The target was a DUF3791 domain-containing protein from Bacteroidales.

Target sequence: MMNKIRYINMCITEFGKKFGMEPHIAFNYLKEYKGIDFLNRYYEAEHQLSLNDAINDLISICKRNGGTVE

Starting nanobody: QVKLEESGGGLVQAGGSLRLSCAASGSTSSIKIVGWFRQAPGKEREFVADIYISVGSTYYADSVKGRFTIYRDNYKNTVYLQMNSLKPEDTAVYYCNAIVRGSLGDYWGQGTQVTVSS

The two are predicted to dock like this:
Amino acid sequence: MMNKIRYINMCITEFGKKFGMEPHIAFNYLKEYKGIDFLNRYYEAEHQLSLNDAINDLISICKRNGGTVE
Amino acid sequence: QVKLEESGGGLVQAGGSLRLSCAASGSTSSIKIVGWFRQAPGKEREFVADIYISVGSTYYADSVKGRFTIYRDNYKNTVYLQMNSLKPEDTAVYYCNAIVRGSLGDYWGQGTQVTVSS
Repeated sequence: MMNKIRYINMCITEFGKKFGMEPHIAFNYLKEYKGIDFLNRYYEAEHQLSLNDAINDLISICKRNGGTVE
Repeated sequence: QVKLEESGGGLVQAGGSLRLSCAASGSTSSIKIVGWFRQAPGKEREFVADIYISVGSTYYADSVKGRFTIYRDNYKNTVYLQMNSLKPEDTAVYYCNAIVRGSLGDYWGQGTQVTVSS
């Protein structure tokens, strides 16, 4: 799905901007701590939120799975 | 702030069933996602299932798919985990977790012990 892929890329980029990460570093972190999986499985609900709200969800989801960025 | 309290754990024979409850209090309208995790002695905590509250969508770990069901009471701030066809390898402390709007962290309950005897 092109819209889902575009959305996930936007979330990766914005997550990276918030934490001073290059996109590939942000992607690796989000993949490692189940953030990408979260966006895939709950896309229908998440893409209706503001981008800031979605990024906050990613922070929390990654932390739930062992991530340290907050 | 959100508080979570698990209940419903206990001792059960293999093949049996238990229903766990995760009761939420506090700013419960802000809860977005409730999940269950479990941790056996000497093992890392592992994901079991979660539910996206606003739409009711669910997701399960492969090890429990078809045996466990997560659902919420539409009129209560409670999420349930129905565990059927229990196996000894399901023995663990089960933790409820909530992802909350406007919070940068996540919330955990104190855990409830599930022991499945052979």

All structures and binding outcomes here were computed, and none was backed by an experiment.

The first candidate combined Y52M and Y59W in the binder's CDR2. Y52 had rested against target Y42, A45 and E46 and hydrogen-bonded to E46, while Y59 lay against target R41. Checked in silico, the pair looked like a large downgrade. W59 still met R41, but M52 lost E46, and binder D106 lost its hydrogen bond to the target's R64 backbone. Methionine has no hydroxyl to offer a glutamate, which probably contributed.

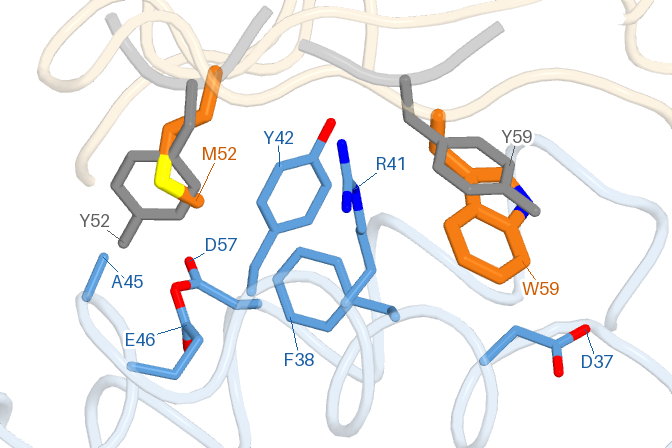
Y52M and Y59W near target R41, Y42, A45 and E46, with old side chains gray, new ones orange and target residues blue. The close-ups each come from a single predicted structure, whose polar contacts are dashed; the text counts only contacts that most of the models share.

Next came I33M and D50G. Binder I33 had touched target F38, while D50 formed salt bridges with target R41 and R64 and hydrogen-bonded to Y42. Following these mutations, the target was predicted to be bound far worse than by the running best, still the starting design. No reliable pose emerged. Removing an acid from between arginines was a plausible cause, though it was not tested alone.

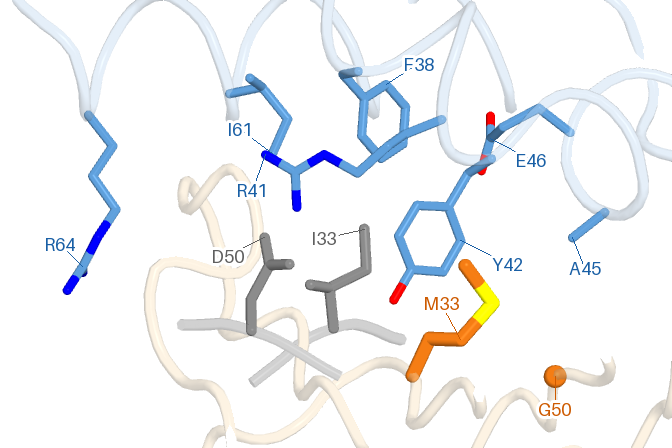
I33M and D50G beside target F38, R41, Y42 and R64.

I99H and R101H changed CDR3, where I99 had nestled against target S60, I61 and R64 and R101 had no stable partner. Predicted affinity fell steeply, and the binder could not be placed with confidence. Polar histidine may have been a poor fit for the spot isoleucine had filled.

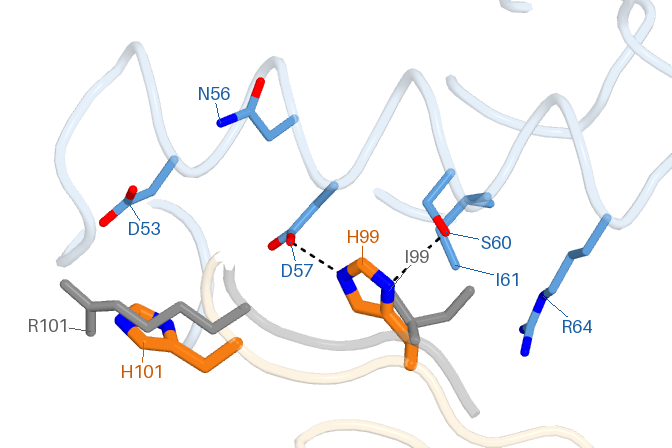
I99H and R101H with target D57, S60, I61 and R64.

Another candidate carried D50S, Y52L, Y59W and N97S. The original CDR2 residues had covered target R41, Y42, A45, E46 and R64, and N97 had hydrogen-bonded to R64. With these in place, modelled engagement was far weaker than for the running best. There was no dependable pose to inspect, but stripping polar partners from both R64 and E46 was likely costly.

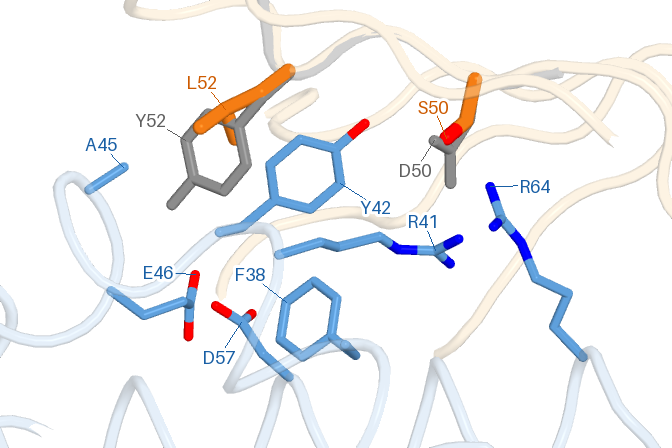
Y52L and D50S laid onto the earlier design's pose, near target R41, Y42, E46 and R64.

Y52R and G105N replaced the tyrosine bonded to target E46 and a glycine that grazed target S60 and K63. On computational checking, this looked like a major step down, with no convincing binding mode. Arginine could in principle pair with E46, but perhaps could not replace the ring's fit against target Y42 and A45.

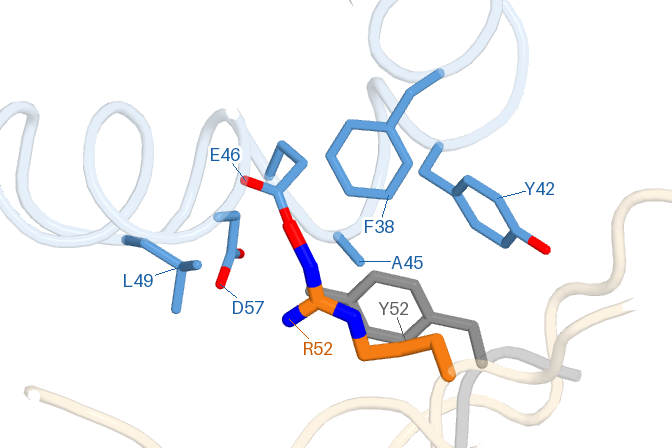
Y52R among target Y42, A45 and E46.

D50K, S57Y, R101V and D106Q came together. D50 had bridged target R41 and R64, S57 had touched target Y42, D106 had held the R64 backbone, and R101 had no lasting contact. Following the changes, binding was expected to be much worse, and the pose was uncertain. Charge repulsion between the new lysine and the target arginines was the obvious suspect.

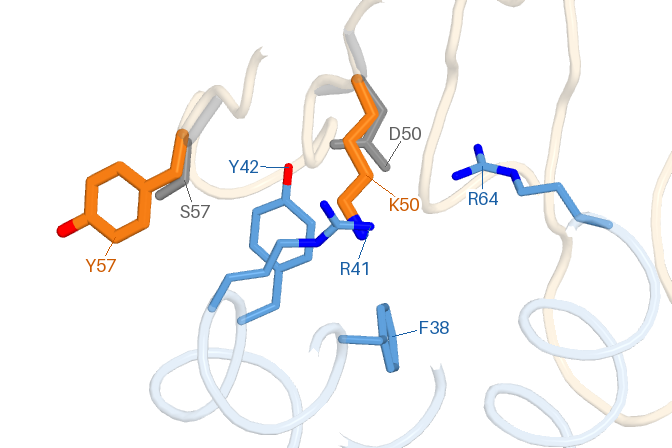
D50K and S57Y laid onto the earlier design's pose, beside target R41, Y42 and R64.

I33L and S57I altered residues touching target F38 and Y42, respectively. Predicted affinity went down. L33 reached both rings and I57 stayed against Y42, but binder D50 lost its salt bridge to R41 and its backbone hydrogen bond to Y42. The extra hydrophobic contact apparently did not cover those losses.

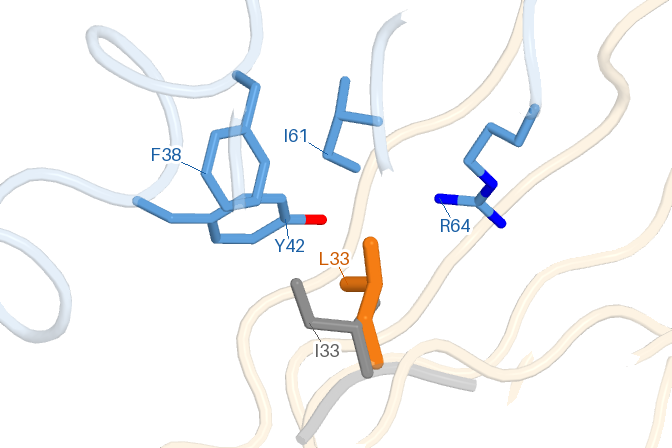
I33L near target F38, Y42 and I61.

I99L and L104I swapped isomers in CDR3. I99 had contacted target S60, I61 and R64, while L104 skimmed target N56, I59, S60 and K63. With both in place, the target was engaged far worse in the model. I104 settled against N56 and I59, but L99 no longer reached R64, and binder D106 let go of it too. The altered branching may have disturbed how the loop sat.

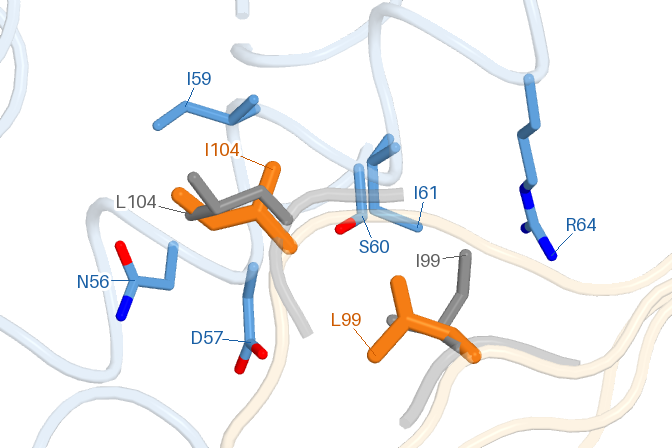
I99L and L104I along target N56, I59, S60, I61 and R64.

I33L was then paired with S57K, again changing the residues against target F38 and Y42. Checked in silico, it looked like an upgrade and became the running best. L33 touched both rings and binder D50 lost the same bonds as with I33L and S57I. This time, however, K57 hydrogen-bonded to the target's R41 backbone while lying along Y42, and binder Y52 gained contact with F38. The two candidates differed only at position 57, so lysine outdid isoleucine there, probably because its long chain offered both packing and a hydrogen-bond donor.

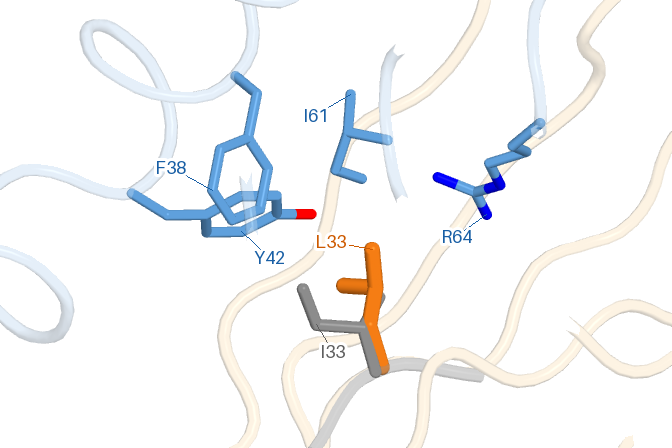
I33L with target F38, Y42, I61 and R64.

On that background came K32M, D50S, G102E and S103Y. K32 had formed a salt bridge with target D57, and D50 had held target Y42 and R64. G102 had no regular partner, and S103 now only brushed target S60. Following these mutations, predicted binding was far poorer, with no trustworthy pose. Losing the charge pairs could have explained it.

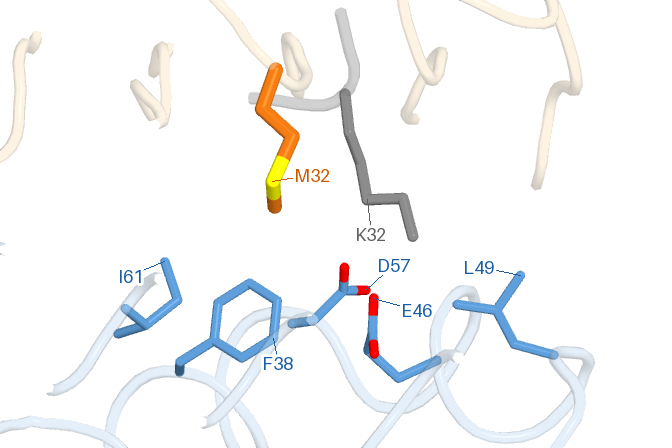
K32M near target E46, L49 and D57.

V55T and L104T put threonine in place of a valine with no steady contact and a leucine that, in this design, grazed target E70. Predicted affinity went up, and both were carried forward. T55 only brushed target A45, whereas T104 sat against target N56 and I59 and made a backbone hydrogen bond to K63. That suggested T104 mattered more, although it was not isolated. The gain came despite binder Y52 leaving target F38 and N97 losing its hydrogen bond to target R64.

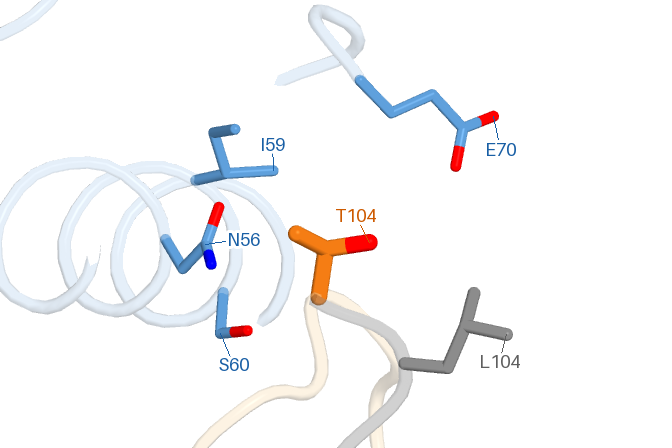
L104T beside target N56, I59, S60 and E70.

G35Y and Y59R changed a glycine just within reach of target R64 and the tyrosine against target R41. With them in place, computed engagement was far below the running best, and no clear pose formed. Crowding at position 35 and repulsion from R41 were both possible reasons.

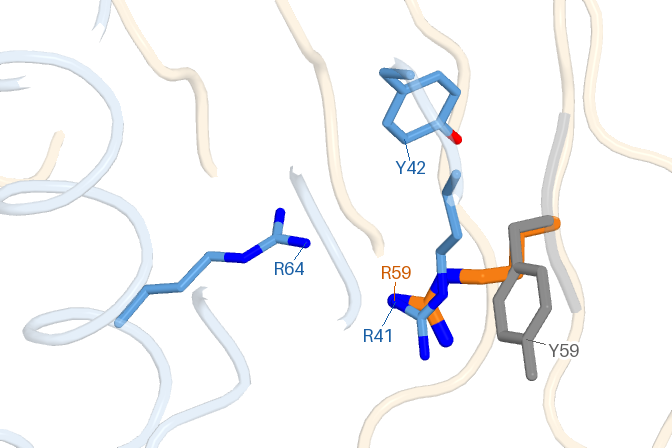
Y59R laid onto the earlier design's pose, near target R41, Y42 and R64.

K32T, L33Q, T55I and Y59D followed. On the target, K32 had paired with D57, L33 had touched F38 and Y42, T55 had skimmed A45, and Y59 had leaned on R41. The computational check showed a downgrade. D59 gained a salt bridge to R41 and I55 pressed against A45, but T32 lost D57, and both Q33 and binder D50 lost packing against Y42. Those losses seemingly outweighed the gains.

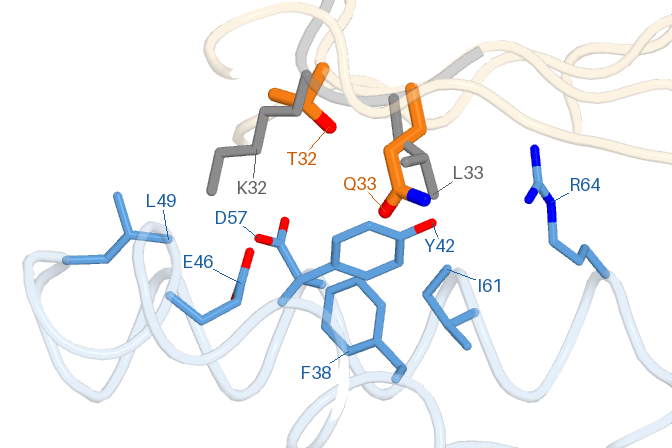
L33Q and K32T with target F38, Y42 and D57.

The next set was L33F, I51V, S103L and D106T. L33 had met target F38 and Y42, and S103 had made a backbone hydrogen bond to target S60. I51 and D106 had lightly touched target Y42 and K63, respectively. After these mutations, the target was expected to be bound worse. F33 and L103 kept the old contacts and target R64 gained partners, including T106, while V51 lost touch and binder T104 lost its bond to K63. The contacts did not clearly explain the decline.

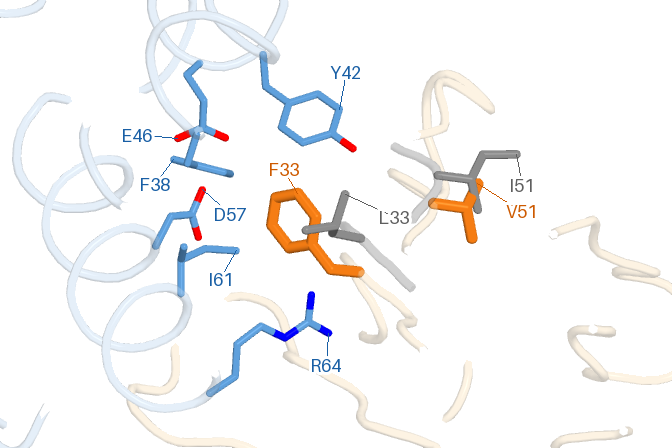
L33F and I51V near target F38, Y42 and I61.

T58N and Y59M replaced a threonine grazing target Y42 and the tyrosine on target R41. Predicted affinity stayed about the same, so the running best was retained. N58 made a backbone hydrogen bond to R41, and M59 touched both residues and made one to Y42. Binder K57, however, sat close to the like charge of R41, possibly cancelling the benefit.

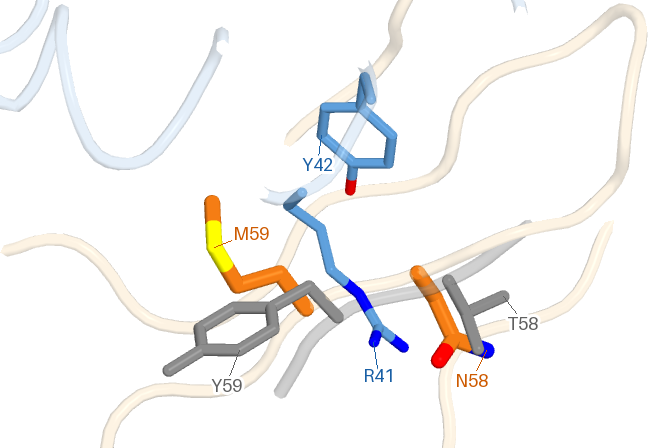
Y59M and T58N beside target R41 and Y42.

I51P, S103R, G105L and D106Q were tried together. S103 had bonded through its backbone to target S60, while the others made only glancing contact with target Y42, S60 or K63. With this set in place, modelled binding was far worse and the pose unresolved. Proline may have distorted the CDR2 strand, or arginine may have clashed with the nearby basic target residues.

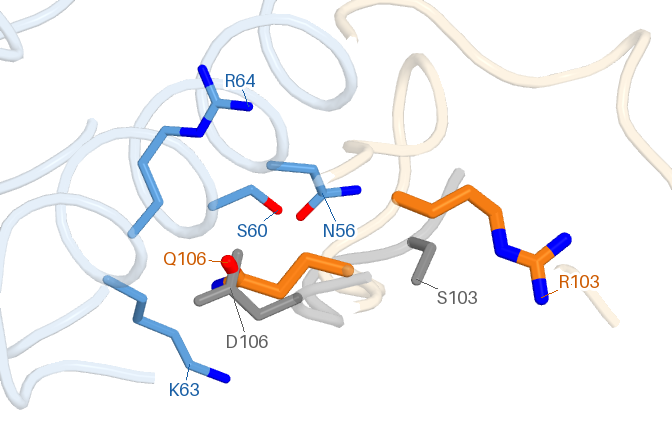
S103R and D106Q near target S60, K63 and R64.

L33I and Y52H restored the original isoleucine beside target F38 and Y42 and replaced the tyrosine spanning target Y42, A45 and E46. In silico, this looked like a severe downgrade. I33 kept both rings, but H52 reached only Y42, and binder K32 gave up packing against target D57 while gaining a salt bridge to E46. Histidine was probably too short to do tyrosine's job.

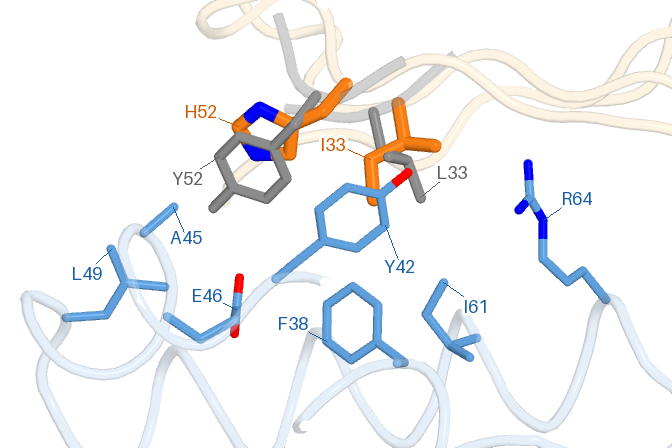
L33I and Y52H among target F38, Y42, A45 and E46.

K32R, G102Y, G105R and D106N changed the lysine paired with target D57 and several loosely engaged CDR3 residues. G102 had no consistent contact, G105 had skimmed target S60 and K63, and D106 had brushed K63. Following these mutations, the target was predicted to be bound better, making this the running best. R32 bridged both target E46 and D57 and lay against L49, plausibly thanks to its broad guanidinium group. Y102 met target D53, and N106 bonded to the S60 backbone and touched target R64, while R105 stayed peripheral. No single mutation could be credited.

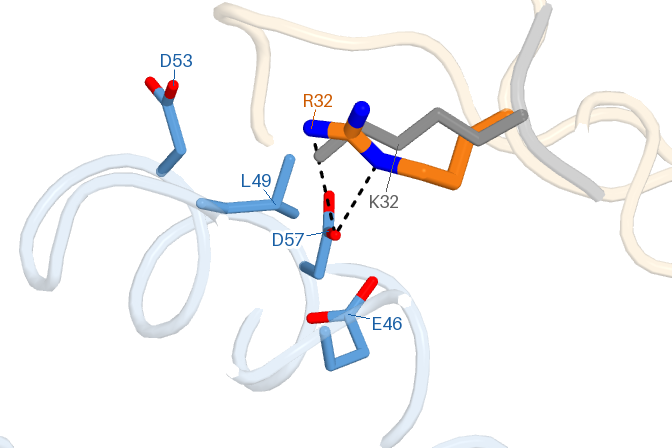
K32R with target E46, L49, D53 and D57.

That candidate was the best overall, carrying K32R, I33L, V55T, S57K, G102Y, L104T, G105R and D106N. Its interface was modelled with confidence, and it was predicted to bind far better than the start.

Final sequence: QVKLEESGGGLVQAGGSLRLSCAASGSTSSIRLVGWFRQAPGKEREFVADIYISTGKTYYADSVKGRFTIYRDNYKNTVYLQMNSLKPEDTAVYYCNAIVRYSTRNYWGQGTQVTVSS

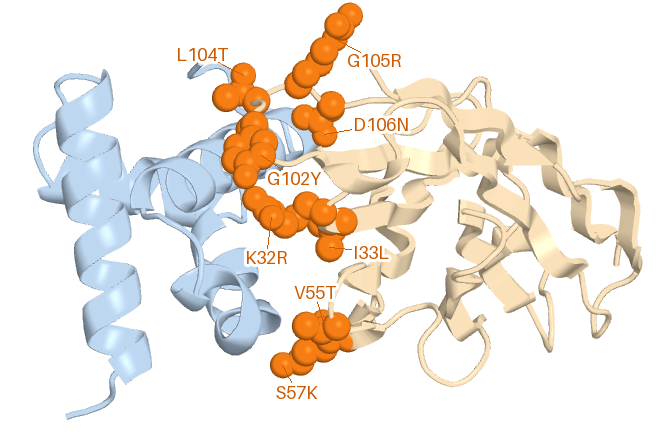
The whole final complex, with the target pale blue, the binder pale orange and side chains that differ from the start as orange spheres.

Overall, the predictions favored a binder that matched the target's charges around a hydrophobic patch. That meant aspartate at binder position 50 for target R64 and Y42, tyrosine at 52 for target Y42, A45 and E46, and a positive residue at 32 for target D57, with arginine also reaching E46. Leucine at 33 and isoleucine at 99 covered target Y42 and I61, while the binder's framework F37 and W108 flanked R64. Toward the edges, the favored designs combined packing with hydrogen bonds involving the backbone, through binder K57, S103, T104 and N106. Position 59, against target R41, accepted tyrosine or, alongside T58N, methionine.

The predictions argued against replacing binder D50, Y52 or I99, since every candidate that did so fared far worse, although each also carried other mutations. On similarly mixed evidence, they disfavored a neutral residue at 32, bulk at 35, proline at 51, and positive charge at 50 or 59 facing the target's arginines.